# Mutating a helical minibinder against NusB

Target, the transcription antitermination protein NusB from an Acholeplasmataceae bacterium: MKRTNSRIMAMIVLYNYEITNEINIKSIEEMIDDNDFAYDKDFTSALIKGILENTEEIDYIISTNLENYTIDRLSYIDRNLIRIGVFEMMKTDTPKNIIINEIIEISKIFTEISGYQTSKFNNALLDKIAQRIYDGK

Starting minibinder, 67 residues: ERRRRRRRRRRRSSGDIRRILREIYRVFREILRLLQRAEDDDDGGSEEEAAELRRLREEFRELVDGI

Here is the predicted structure of the unmutated complex.
Amino acid sequence: MKRTNSRIMAMIVLYNYEITNEINIKSIEEMIDDNDFAYDKDFTSALIKGILENTEEIDYIISTNLENYTIDRLSYIDRNLIRIGVFEMMKTDTPKNIIINEIIEISKIFTEISGYQTSKFNNALLDKIAQRIYDGK
Amino acid sequence: ERRRRRRRRRRRSSGDIRRILREIYRVFREILRLLQRAEDDDDGGSEEEAAELRRLREEFRELVDGI
């Protein structure tokens, strides 16, 4: 099962939700319509549900670890990718280095801006958040 | 003055937003197809596929920022 693909799906569904206020996973699946793209539907659904049920806590953690930024200044695609990483660190047993590496690989594909490595910013933010989450353990 | 030129996206109608979302999903789908091919190939895909992926990644970012 392709866990990276599942996170990518969660990212785009959450992006769409922020724009449309609708969960459109089935419609997005149909638009992809690629027999070779394998993802874990249960894992994707758990990410989406977990993030939506915990948005205030997740966004609070993100906001308190941003310097000179509010979470509203992150692009929609960036903030939802970060939410996935934060949710997994808070609520799952997946090791933090796996979570961060997976999120940053996705960031390198989907969030880079010409002339600016968005993934380096996101990595620094996730590293800082991870210190807060795991140092309390 | 650090007045930002953001907020240009508020000029868009609901119909324009849905059209842009469809284009975003088209580009997203093509990126996913290329990523799958790169994972299935032992060499990580051709140079032509890598160049196409770079072009699609740039297009994706422009579309998602422009909404």
């Amino acid at each position: 099962m392709k866990r990276t693909n599942s996170r990518i799906m969660a990212m785009i569904v959450l992006y769409n939700y922020e724009i449309t206020n609708e969960i459109n996973i089935k419609s997005i699946e149909e638009m992809i319509d690629d027999n070779d793209f394998a993802y874990d539907k249960d894992f994707t659904s758990a990410l989406i549900k977990g993030i939506l049920e915990n948005t205030e806590e997740i966004d609070y953690i993100i906001s308190t670890n941003l310097e000179n930024y509010t979470i509203d200044r992150l692009s929609y695609i960036d903030r939802n990718l970060i939410r996935i990483g934060v949710f997994e660190m808070m609520k799952t047993d997946t090791p933090k280095n796996i979570i961060i590496n997976e999120i940053i690989e996705i960031s390198k594909i989907f969030t880079e801006i010409s002339g600016y490595q968005t993934s380096k910013f996101n990595n620094a933010l996730l590293d800082k958040i991870a210190q807060r989450i795991y140092d309390g353990k | 003055e650090r007045r930002r030129r953001r907020r240009r996206r508020r000029r868009r109608s609901s119909g324009d937003i849905r059209r842009i979302l469809r284009e975003i999903y088209r580009v997203f789908r093509e990126i996913l197809r290329l990523l799958q091919r790169a994972e299935d190939d032992d060499d990580g895909g051709s140079e032509e596929e890598a160049a196409e992926l770079r072009r699609l990644r740039e297009e994706f970012r422009e579309l998602v920022d422009g909404i």

The site was a hydrophobic patch formed by target I8, I12, Y15, I28, M31, I32, F37, I77, I109 and F110, with acidic D34 and D36 at its edge. Binder helix 2 covered it with Y25, F28 and L32, among others, while helix 3 supplied R57, F60, R61 and V64.

All structures and binding effects here came from a prediction model, so they are presumably sensible estimates, but none was measured. Each round mutated the best design so far, called the reference, and was compared with it.

## Round 1

L32->H, R33->M and R57->L were predicted to weaken binding greatly. In the reference, L32 touched target I32 and F37, R33 paired with target D34, and R57 hydrogen-bonded to the target backbone at K108 and I109. The variant could not be placed reliably, leaving the costliest mutation unidentified.

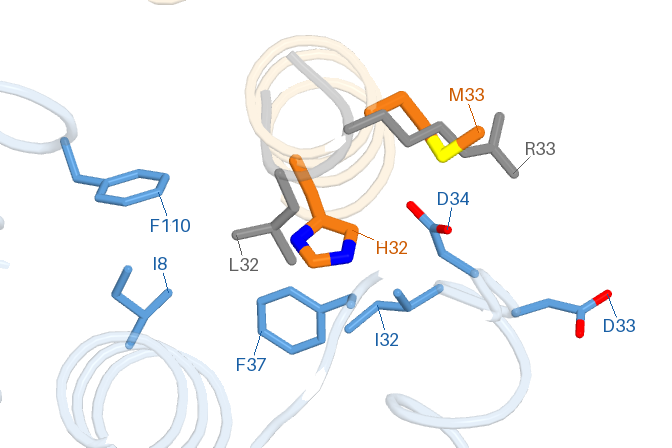
L32->H and R33->M overlaid on the reference pose near target I32, D34 and F37, with old side chains gray, new ones orange and target residues blue. The close-ups each come from a single predicted structure, whose polar contacts are dashed; the description keeps to bonds found in a majority of the models.

## Round 2

F60->Q was predicted to bind far worse. The helix 3 phenylalanine had rested against target I12, I77 and F110, and with glutamine no dependable complex emerged. A polar amide was probably a poor fit among these nonpolar groups.

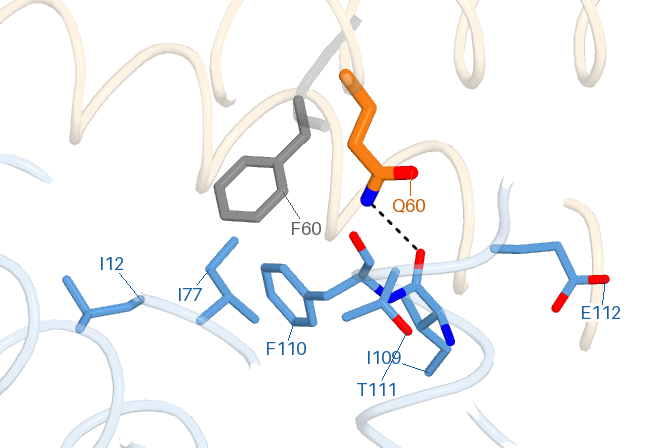
F60->Q beside target I12, I77 and F110.

## Round 3

Together, F28->Q, I31->T and F60->W were predicted to weaken binding sharply. All three original residues had touched target F110, and the variant's position was uncertain. Added polarity on helix 2 or the larger ring on helix 3 could have disrupted this cluster.

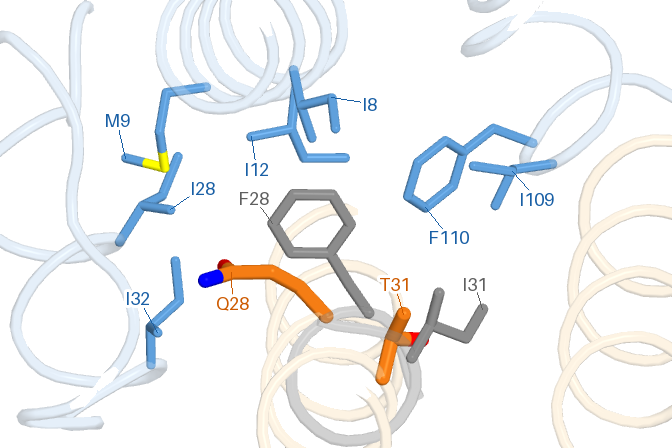
F28->Q and I31->T overlaid on the reference pose near target I8, I12, I32 and F110.

## Round 4

V64->T was predicted to strengthen binding and became the reference. Threonine, similar in shape to valine, kept the helix 3 contacts with target Y15 and I77 and added a backbone hydrogen bond to Y15. That bond may have outweighed the loss of the salt bridge between binder R33 and target D34.

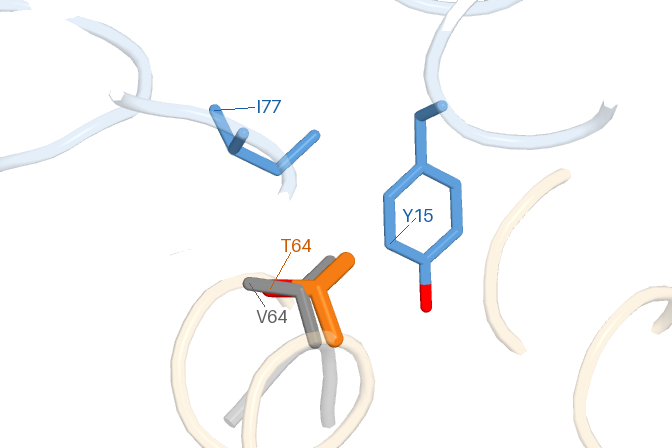
V64->T beside target Y15 and I77.

## Round 5

R2->E left predicted binding about the same and was not kept. Neither residue at this helix 1 position made steady contact with the target, which probably explains why reversing the charge mattered little.

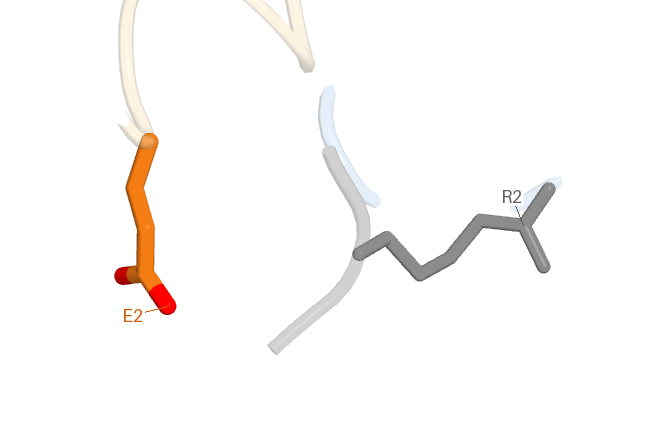
R2->E with the reference overlaid on the new pose and no target residue close enough to draw.

## Round 6

With E1->Q, L21->T and R22->Y, the design was predicted to bind much worse. No trustworthy binding arrangement was found. Of the original residues, only L21 on helix 2 had even grazed the target, at Y15, N16 and T20, so the contacts did not explain so large a loss.

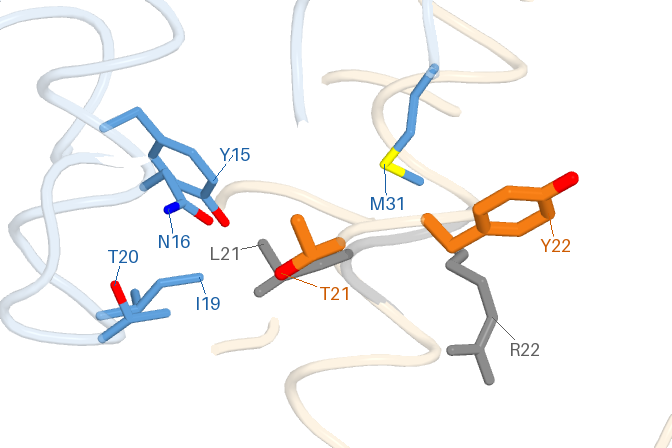
L21->T and R22->Y near target Y15, N16, T20 and M31.

## Round 7

R29->M was predicted to weaken binding severely. On helix 2, methionine kept arginine's contact with target I32 and also reached F37. Elsewhere, binder E39 lost target M1, binder F60 lost target I12, and binder T64 lost its hydrogen bond to target Y15. A local hydrophobic gain apparently came at the expense of the wider fit.

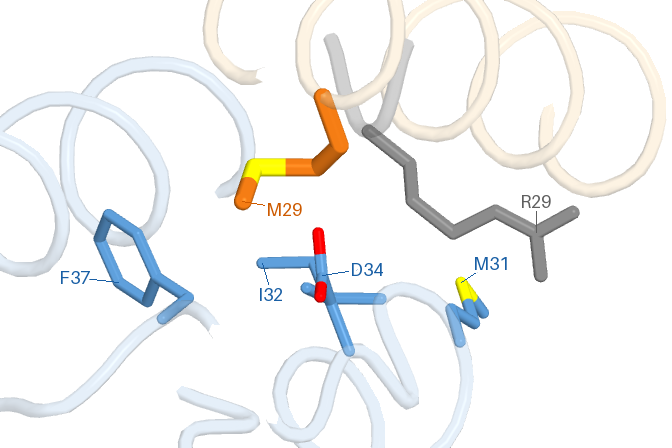
R29->M near target I32, D34 and F37.

## Round 8

R29->K was predicted to bind about as well as the reference, which stayed in place. Lysine still touched target I32 and added a hydrogen bond to its backbone. Set beside methionine, this suggested that a long, positively charged side chain suits this position near the acidic edge.

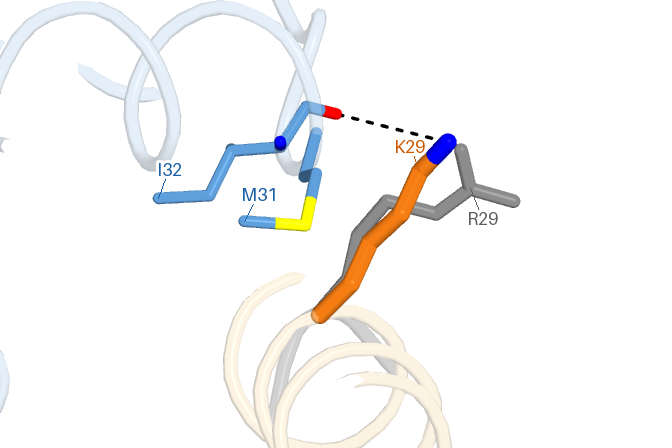
R29->K beside target M31 and I32.

## Round 9

R2->E, F28->V and R61->I were predicted to strengthen binding, and all three entered the reference. E2 made no steady contact. The smaller V28 retained target I12 and I32 but gave up I8 and F110. R61 had formed a salt bridge with target D78 and hydrogen bonds to S75 and the T111 backbone, whereas I61 lay along target F110, T111, E112 and I113. Binder L21, Y25 and R29 gained contacts with target Y15, I32 and D34, respectively.

Since R2->E alone had been neutral, the gain probably came from V28, I61 or both, perhaps by letting the helices settle more snugly.

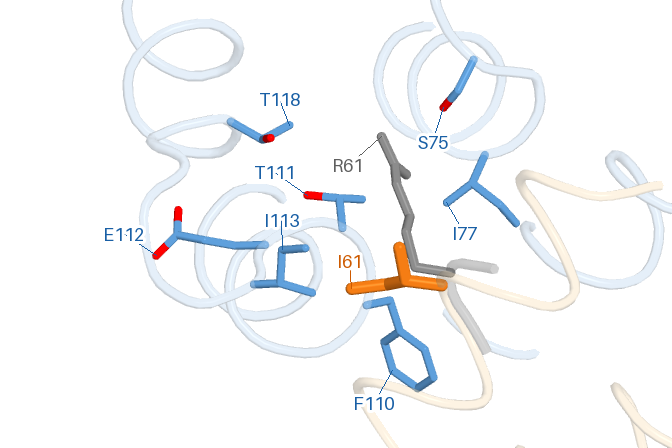
R61->I near target S75, F110, T111, E112 and I113.

## Round 10

The combination of L32->V, L35->V and E39->K was predicted to bind worse. On helix 2, V32 kept target F37 but lost I8, V35 still met target I109, and K39 added a salt bridge to target E105. Binder Q36 and I61 lost target F37 and E112, respectively. The new charge pair apparently could not offset the shorter hydrophobic side chains.

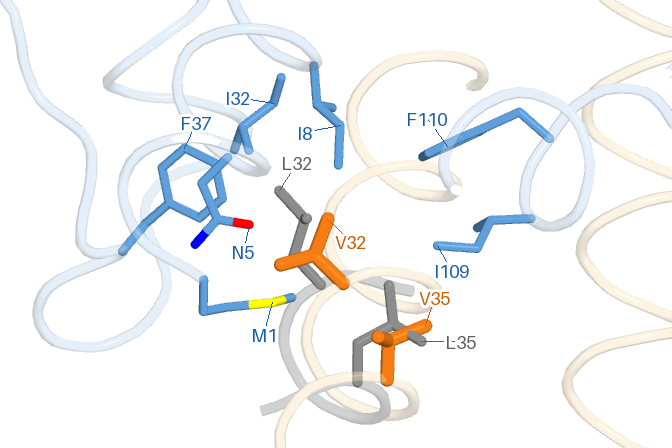
L32->V and L35->V near target I8, F37 and I109.

## Round 11

Y25->M, R57->N and I67->N were predicted to weaken binding greatly. M25 kept tyrosine's hydrophobic partners but lost the hydrogen bond to target N16. Where R57 had bonded to the target backbone at K108, I109 and E112, the shorter N57 reached only I109. N67 kept target I19 and added Y76. The binder shifted, separating its V28 from target I12 and I32. Lost hydrogen bonds were a plausible cause, though no mutation was isolated.

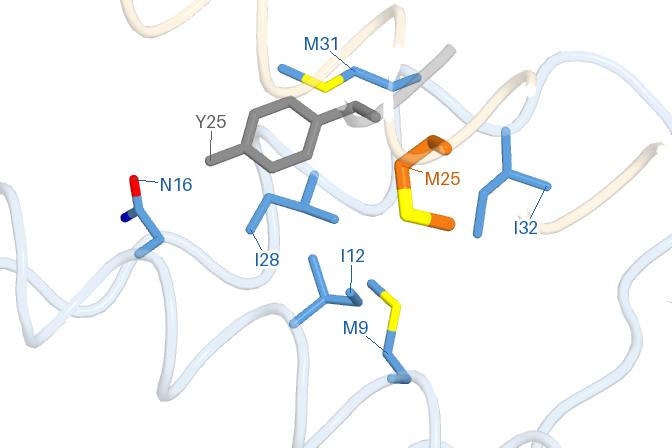
Y25->M among target I12, N16, I28, M31 and I32.

## Round 12

A variant carrying L21->K, V28->K and F60->Y was predicted to bind far worse. Its placement was unreliable. L21 had touched target Y15, while V28 and F60 had shared target I12. Burying charges or a hydroxyl on this nonpolar surface was probably costly.

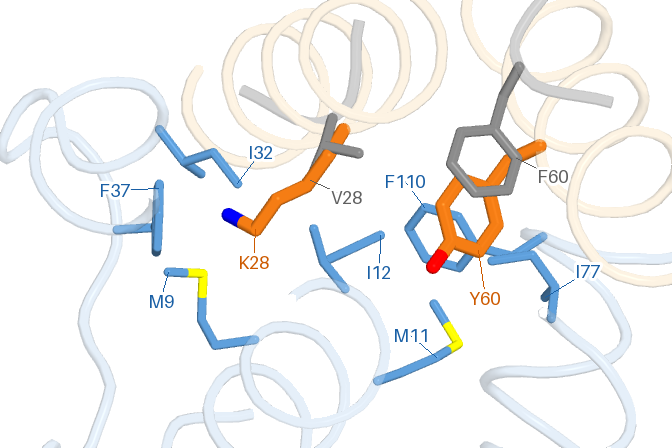
F60->Y and V28->K overlaid on the reference pose near target I12, I32, I77 and F110.

## Round 13

I67->L made no appreciable difference to predicted binding and was not adopted. Both isomers touched target I19 from the binder's C-terminus, suggesting that the exact branching was unimportant there.

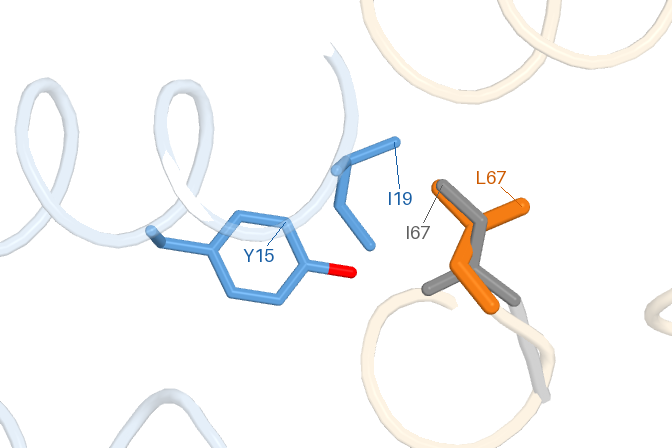
I67->L near target Y15 and I19.

## Round 14

L32->V alone was predicted to weaken binding. Valine still touched target I8 and F37, but binder R33 no longer rested against target D36, nor binder Q36 against target F37. Leucine's longer reach, or its greater preference for helices, may have kept this stretch seated. This mutation could also account for the decline in round 10.

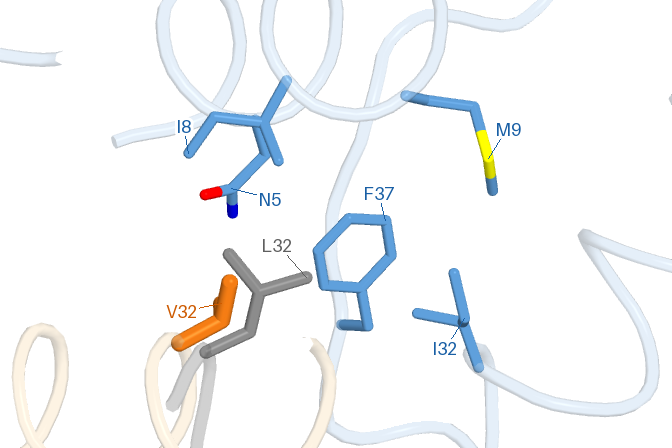
L32->V beside target I8, I32 and F37.

## Round 15

R10->A, S46->T and T64->A left predicted binding essentially unchanged, and the reference stood. Binder loop positions 10 and 46 had no steady target contact before or after. A64 lost target I77 but kept both the contact and the backbone hydrogen bond with target Y15, so threonine's hydroxyl seemed dispensable.

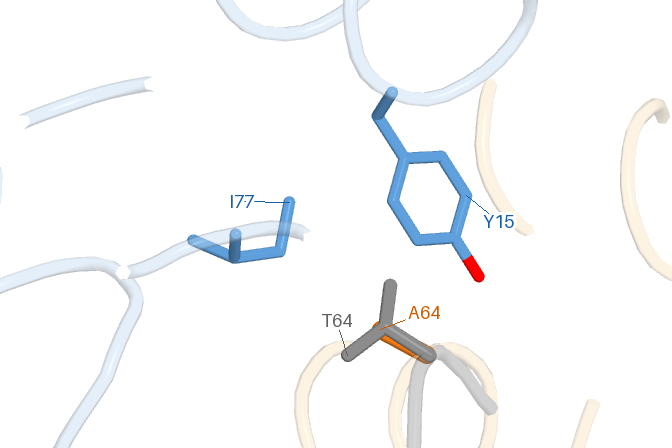
T64->A beside target Y15 and I77.

## Round 16

Y25->I was predicted to bind much worse. Isoleucine retained target I12 and M31 but lost I28, I32 and the hydrogen bond to N16. Binder R33 also lost its salt bridge to target D36. Tyrosine probably suited this helix 2 position because its ring spanned the patch while its hydroxyl reached a polar partner.

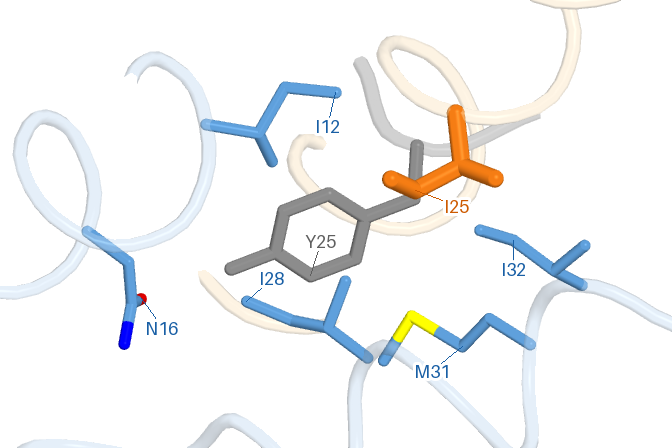
Y25->I among target I12, N16, I28, M31 and I32.

## Round 17

R29->E, Q36->D and I61->A were predicted to weaken binding sharply. The variant had no reliable bound position. R29 had contacted target I32 and D34, and Q36 had met target D36 and F37, so the new carboxylates may have been repelled. Alanine would also cover less of the target from F110 to I113. These effects could not be separated.

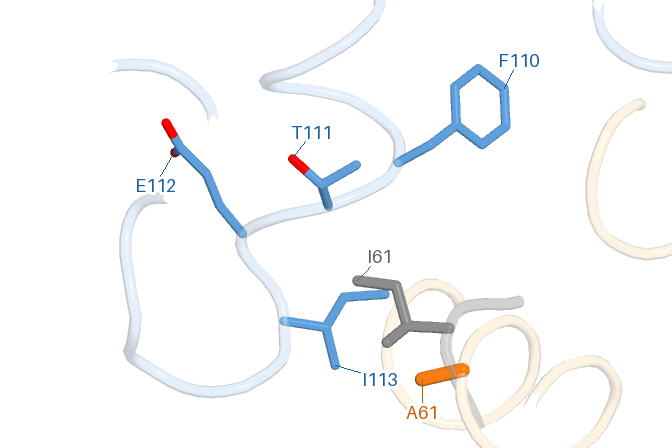
I61->A beside target F110, T111, E112 and I113.

## What this target wants from a binder

The best design came from round 9, carried R2->E, F28->V, R61->I and V64->T, and was predicted to bind far better than the start.

Final sequence: EERRRRRRRRRRSSGDIRRILREIYRVVREILRLLQRAEDDDDGGSEEEAAELRRLREEFIELTDGI

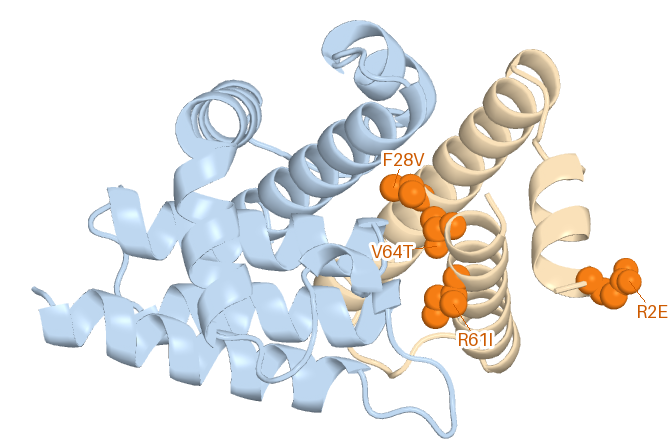
The final complex, with the target pale blue, the binder pale orange and side chains that differ from the start as orange spheres.

The predictions favored a hydrophobic face on two helices, edged with polar contacts. Single mutations gave the clearest support for three binder residues: Y25 for both packing and a hydrogen bond to target N16, F60 against target I12, I77 and F110, and L32 beside target I8 and F37. Binder position 29 favored arginine or lysine near the acidic edge.

On the binder, V28 and I61 were favored in combination, while R57's bonds to the target backbone looked useful but were never tested alone. Position 64 accepted threonine or alanine, each with a backbone hydrogen bond to target Y15, and position 67 accepted isoleucine or leucine.

The predictions argued against shortening binder Y25 or L32 and against putting methionine at 29 or glutamine at 60. Less directly, from combined mutations, they disfavored polar or charged residues at 28 and acidic residues facing target D34 and D36.